# Mutating a minibinder against a Streptomyces response regulator

The target is a response regulator transcription factor from Streptomyces, possibly just one domain of it. Its binding site spans helices and loops, mixing nonpolar side chains with polar groups and exposed backbone.

Target sequence: VDEDAARVRLLTARERDVLVLVAEGMSNADIGARIHLGAGTVKDHVSAIFTKLRVTSRVQAALLAQRAGLLDARPQPKAGR

Starting minibinder, 71 residues: SEAGERMRAAMTRAELLEMIPALANLVYLQRRAAAKHGKPPPEGLANLRTLETMDRQYRAAFRKKLGEDPQ

Every structure and outcome here is computed, and none comes from a binding experiment.

At the start, binder helix 2 runs from target L63, Q66 and R67 toward target A23, E24 and G25, while binder helix 3 covers target V59. Each step mutates the incumbent, the best design so far. Mutations always refer to the binder, and target residues are labelled as such.

## Step 1: L26->Q and L29->K

Together, L26->Q and L29->K are expected to hurt badly. In the incumbent, binder L26 rests against target A62, L63 and Q66, and binder L29 against target E24 and L71. The variant cannot be placed reliably, plausibly because polar side chains are costly to bury where those leucines sit. The starting design stays.

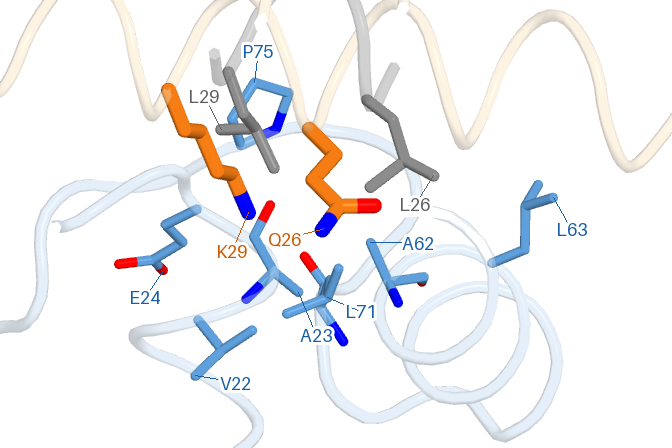
L26->Q and L29->K laid onto the earlier pose, with old side chains gray, new ones orange, and target residues including E24, A62, L63 and L71 blue. Each close-up shows one of several predicted models, with close polar atoms joined by dashes; the discussion ignores those that don't recur across predictions.

## Step 2: M7->L and N47->D

With M7->L and N47->D, predicted affinity decreases sharply. Position 7, in helix 1, has no lasting contact in either form. Binder N47 lies against target V59, a contact the aspartate gives up. Binder M19 also loses target L63 and R67, although binder N25 reaches target R74. A charge beside the valine may be unwelcome, but neither mutation is tested alone.

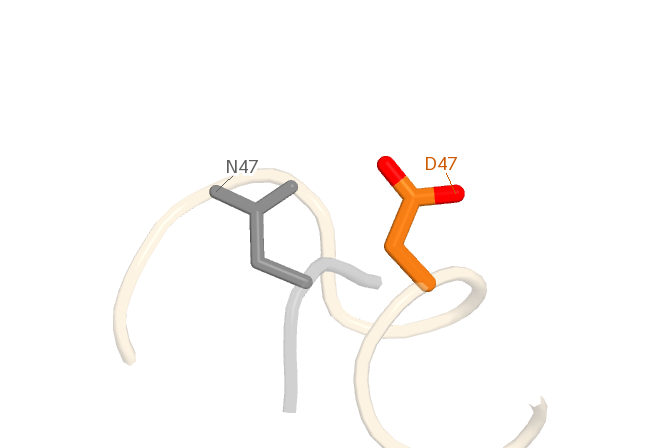
N47->D with the old binder laid onto the new pose, and no target residue close enough to draw.

## Step 3: A22->I, L26->M, L29->I and R32->F

Combining A22->I, L26->M, L29->I and R32->F leaves predicted affinity about the same. The binder sits differently, however. Its I22 covers target V59, A62, L63 and Q66, much of the old leucine's territory, while its M26 moves to target A23, E24, G25 and V59. Binder I29 keeps target E24, and position 32 stays off the interface. Another nonpolar arrangement seems workable, but the incumbent holds.

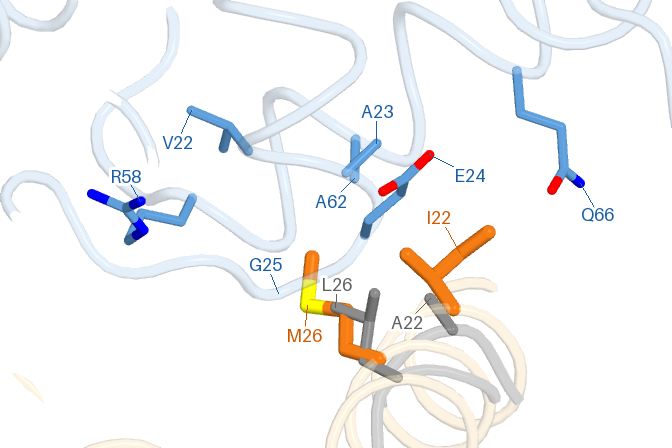
L26->M and A22->I near target A23, E24, A62 and Q66, with the old binder laid onto the new pose.

## Step 4: L23->M and N47->Q

The variant with L23->M and N47->Q scores far below the incumbent. Methionine keeps the leucine's contact with target L63. Glutamine, one carbon longer than asparagine, leaves target V59 and only grazes target V22, G25 and R58. Binder M54 picks up the valine, so poorer fit at 47 is a tentative explanation.

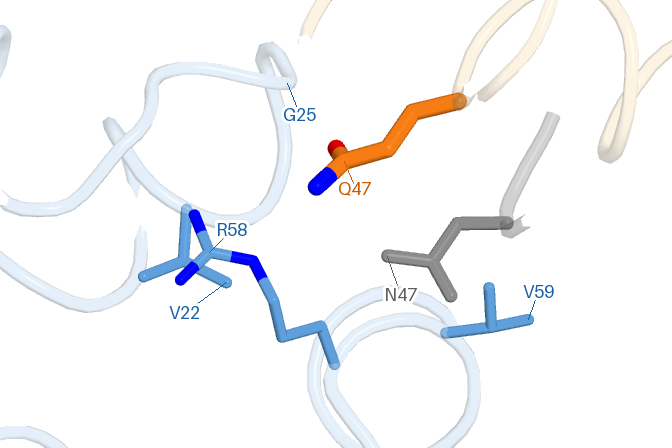
N47->Q among target V22, G25, R58 and V59.

## Step 5: L26->Q, Y28->G, Q30->T and A33->V

The set L26->Q, Y28->G, Q30->T and A33->V is predicted to destabilize the complex severely. No dependable pose emerges. The mutations put at risk the nonpolar packing at 26, the hydrogen bond from binder Q30 to the backbone of target A23, and binder A33's fit against target G25. Glycine may also loosen helix 2.

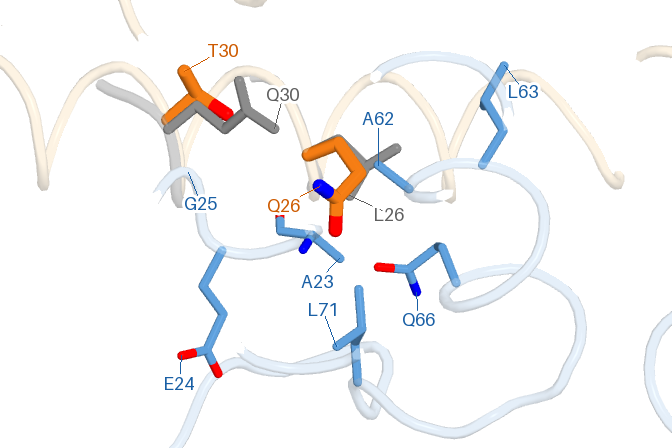
L26->Q and Q30->T laid onto the earlier pose, near target A23, G25, A62 and L63.

## Step 6: Y28->R and E43->D

Y28->R with E43->D is expected to make a weaker binder. Neither original residue holds the target steadily, and afterward the aspartate merely brushes target S27. Elsewhere, binder N25 loses its hydrogen bond to target Q66, suggesting that peripheral mutations can cost something indirectly.

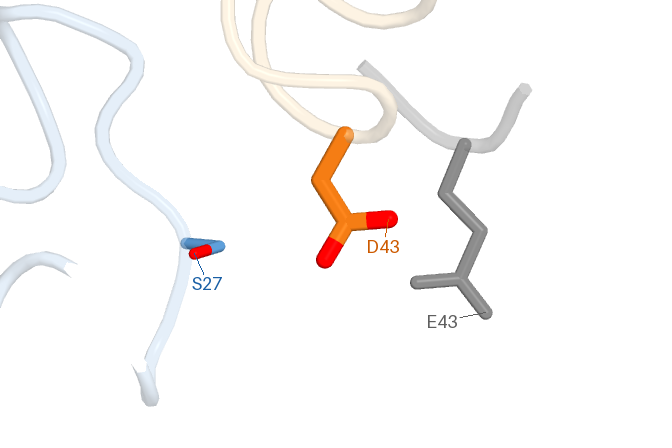
E43->D beside target S27.

## Step 7: L29->H and N47->W

Predicted affinity decreases steeply after L29->H and N47->W. The original residues meet target E24 and L71, and target V59, respectively, but the variant's placement is too uncertain to compare contacts. Histidine is more polar than leucine and tryptophan far bulkier than asparagine, and either could spoil the fit.

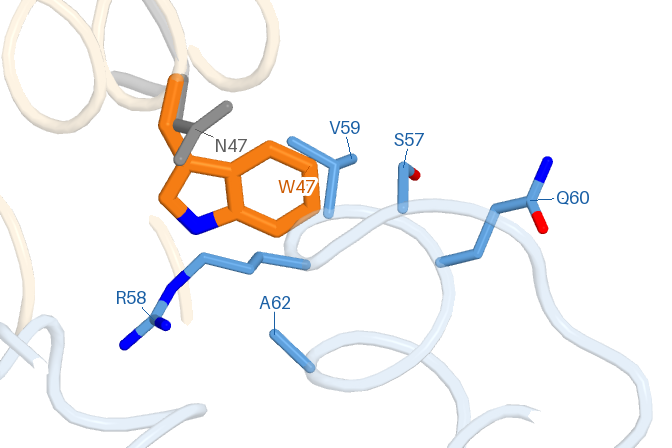
N47->W laid onto the earlier pose, near target R58, V59 and A62.

## Step 8: Y28->T and L29->M

Carrying Y28->T and L29->M, the design scores below the incumbent. Methionine meets target E24 and L71 just as leucine does, position 28 still has no steady partner, and binder E43 gains a salt bridge to target R58. These contacts do not explain the decline.

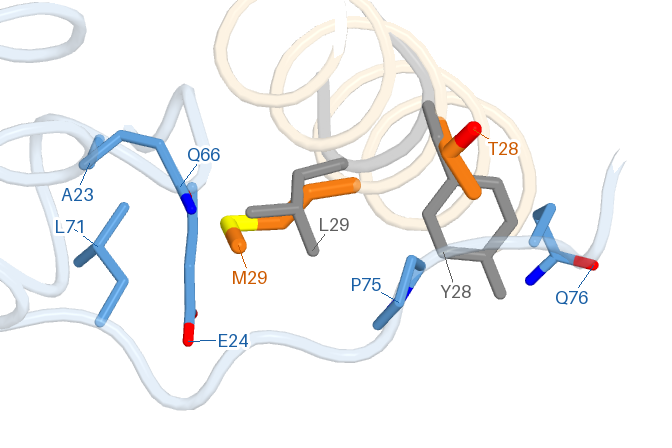
L29->M and Y28->T with target E24, Q66, L71 and Q76.

## Step 9: Y28->L, H37->N, N47->R and M54->L

Y28->L, H37->N, N47->R and M54->L are expected to hurt greatly. Beforehand, binder H37 skims target D30 from a loop, while binder N47 and, faintly, M54 touch target V59. Afterward there is no trustworthy pose. An arginine near target R58 could be repelled, though the other mutations may share the blame.

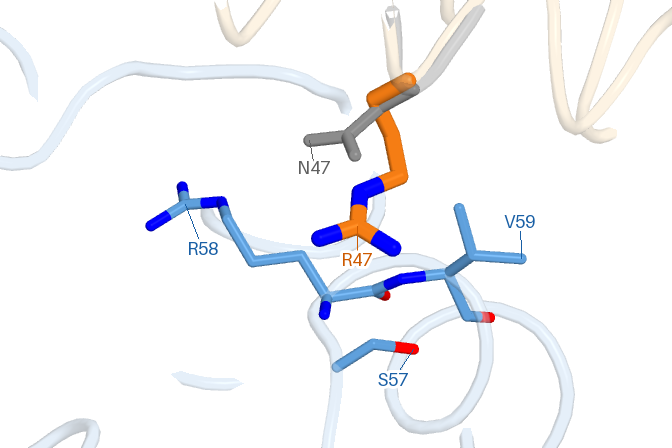
N47->R laid onto the earlier pose, beside target S57, R58 and V59.

## Step 10: Q30->H and G44->S

With Q30->H and G44->S, predicted affinity increases. Histidine stays against target G25 but gives up glutamine's contact with target E24 and its hydrogen bond to the backbone of target A23. Serine lightly touches target G25 and S27, where glycine has no steady contact.

The contacts offer no clear reason for the gain, although replacing glycine may steady helix 3. Both mutations carry forward in the new incumbent.

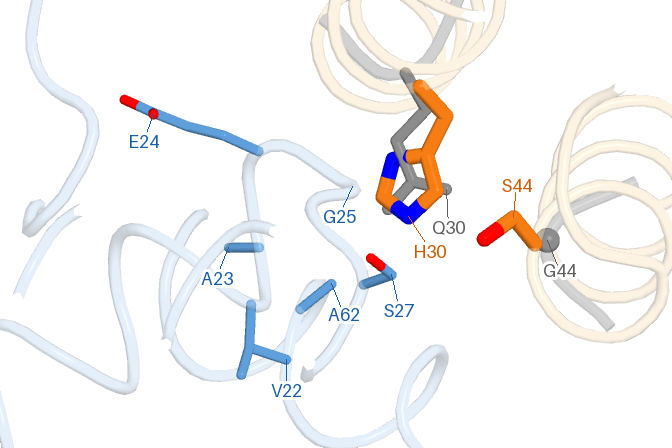
Q30->H and G44->S near target A23, E24, G25 and S27.

## Step 11: P41->G, E43->D, S44->D and N47->D

The combination of P41->G, E43->D, S44->D and N47->D is predicted to destabilize the complex. This time binder D47 keeps target V59 and forms a salt bridge with target R58, and binder H37 gains target D30. Positions 41 and 43 lose only faint contacts. The cost may lie within the binder, since aspartate is a poor helix former and glycine makes a loop more flexible.

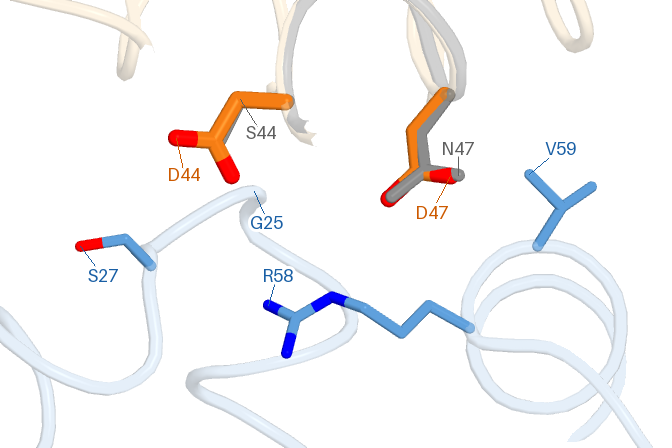
N47->D and S44->D with target G25, S27, R58 and V59.

## Step 12: Y28->W and R31->E

A design bearing Y28->W and R31->E is expected to be a much weaker binder. Neither helix 2 position steadily touches the target in the incumbent, yet the variant finds no convincing placement. Contacts cannot say whether the added bulk or the reversed charge is responsible.

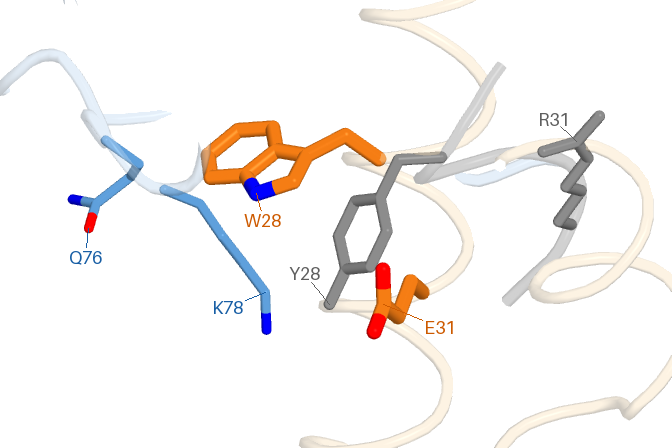
Y28->W and R31->E near target Q76 and K78.

## Step 13: A22->R, L23->F, R32->I and P41->K

After A22->R, L23->F, R32->I and P41->K, the variant scores far below the incumbent. Binder R22 adds a backbone hydrogen bond with target Q66 and reaches target R67, binder F23 retains target L63, and binder K41 settles against target S27. Meanwhile, binder M19 loses target R67. Bringing two arginines together may be unfavorable, but the contacts leave the size of the drop unexplained.

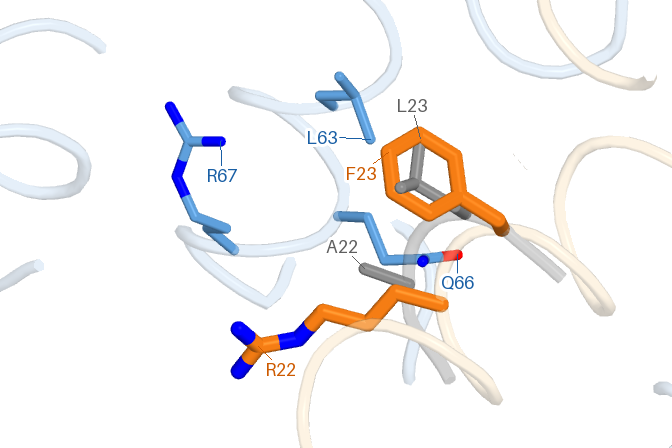
A22->R and L23->F beside target L63, Q66 and R67.

## Step 14: N25->E and M54->R

N25->E and M54->R decrease predicted affinity. Glutamate preserves the hydrogen bond to target Q66 but brings a negative charge close to target D72. In helix 3, arginine abandons methionine's contact with target L63. Repulsion and lost nonpolar packing are both plausible costs.

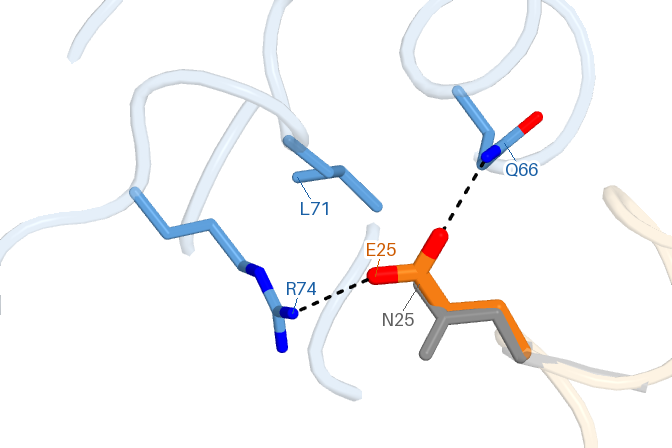
N25->E with target Q66, L71 and R74.

## Step 15: L26->M and E43->M

Pairing L26->M with E43->M is predicted to destabilize the complex markedly. The leucine fits against target A62, L63 and Q66, whereas the glutamate hardly reaches target R58. The variant has no reliable pose. Position 26 is the likelier suspect, though methionine is tolerated there in step 3, with other mutations and a different pose.

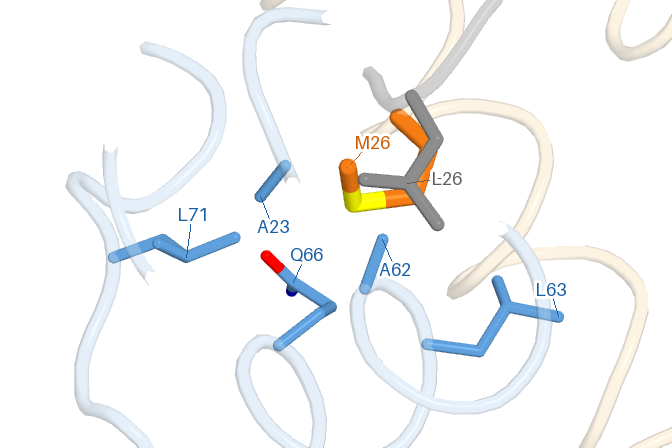
L26->M laid onto the earlier pose, among target A62, L63, Q66 and L71.

## Step 16: N25->T, R32->E, A33->N and A35->S

Taken together, N25->T, R32->E, A33->N and A35->S are expected to hurt. Threonine still touches target Q66 but loses the hydrogen bond, and positions 32 and 35 end up with no steady partner. Binder N33 and S44 gain hydrogen bonds to the backbone of target G25, as does binder H30 to that of target A23. The loss at 25, or a less stable helix 2, may outweigh these additions.

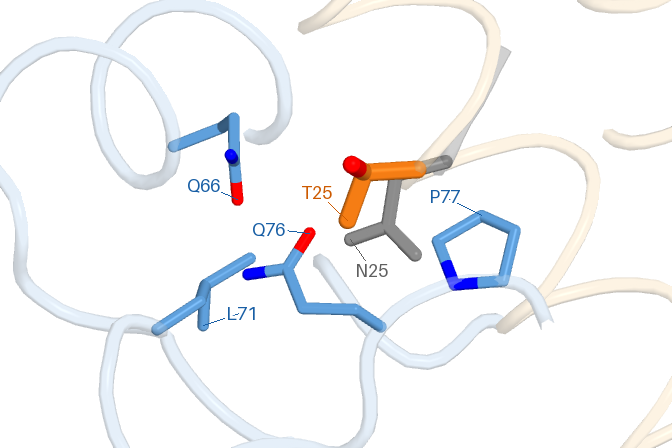
N25->T near target Q66, L71, Q76 and P77.

## Step 17: E18->D, P21->S, A33->N and G38->A

As a group, E18->D, P21->S, A33->N and G38->A are expected to help. Where alanine simply rests on target G25, binder N33 hydrogen bonds to its backbone and also touches target M26. Binder H30 and S44 again bond to the backbone of target A23 and G25, respectively. Position 18 loses its salt bridge to target R67, while 21 and 38 remain off the interface.

The same bonds appear in both variants containing A33->N, which suggests that asparagine organizes this patch, now with binder N25 left in place. Removing a proline from helix 2 could also contribute, so no mutation earns sole credit. All four pass into the new incumbent.

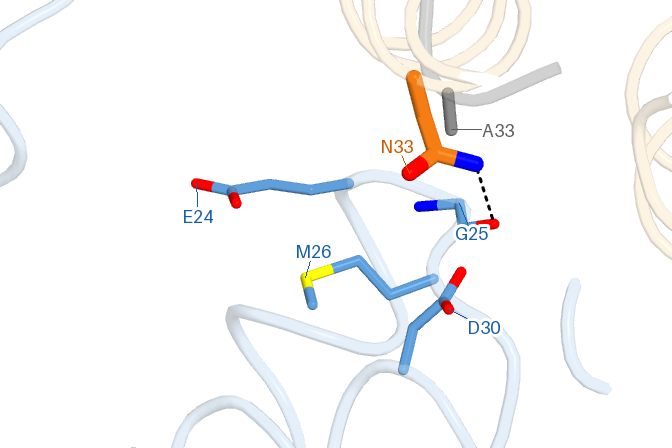
A33->N beside target E24, G25, M26 and D30.

## Step 18: N25->Q and L29->V

N25->Q and L29->V yield what is expected to be a weaker binder. The longer glutamine touches target Q66 and A73 but drops the hydrogen bond. The shorter valine only skims target A23 and E24, where leucine sits firmly on the latter. Both swaps conserve chemistry, so reach and shape probably matter.

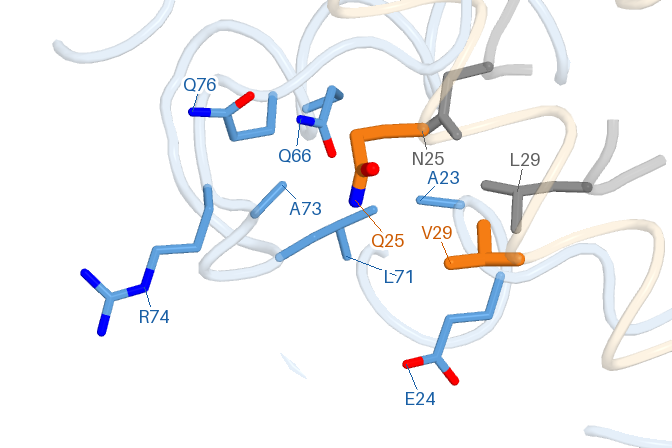
N25->Q and L29->V with target A23, E24, Q66 and A73.

## The resulting design

The best design is the incumbent from step 17, which scores far above the start and has a confidently predicted interface. It carries E18->D, P21->S, Q30->H, A33->N, G38->A and G44->S.

Final sequence: SEAGERMRAAMTRAELLDMISALANLVYLHRRNAAKHAKPPPESLANLRTLETMDRQYRAAFRKKLGEDPQ

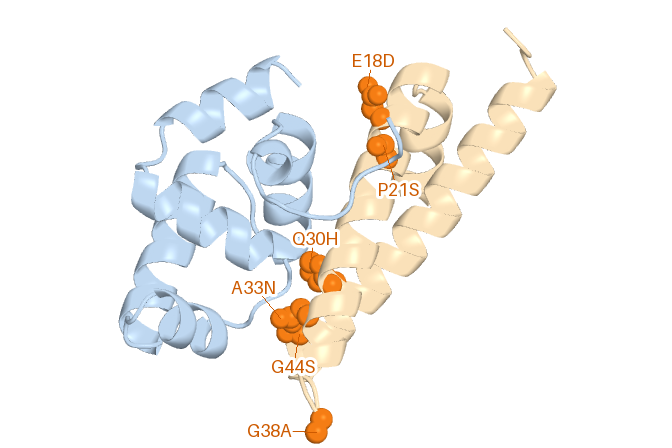
The whole final complex, with the target pale blue, the binder pale orange, and side chains that differ from the start as orange spheres.

## What this target wants from a binder

The predictions favor a nonpolar face on helix 2. Binder A22, L23 and L26 cover the patch formed by target A62, L63 and Q66, flanked by binder M19 on target R67 and binder L29 on target E24. From helix 3, binder N47, T50 and L51 surround target V59, and binder M54 meets target L63. Every variant replacing the compact, neutral N47 fares worse, though each has other mutations too.

Around that core, they favor polar side chains of suitable reach: asparagine at 25 to hydrogen bond with target Q66, and histidine at 30, asparagine at 33 and serine at 44 for the backbone of target A23 and G25. Binder H37 adds a hydrogen bond to target D30.

Because the mutations come in groups, what to avoid is an inference: polar residues at 26 and 29, bulk at 47, charges beside like charges on the target, and glycine or clustered aspartates in helices. Extra contacts are not enough on their own, since even variants that gain a salt bridge can lose predicted affinity.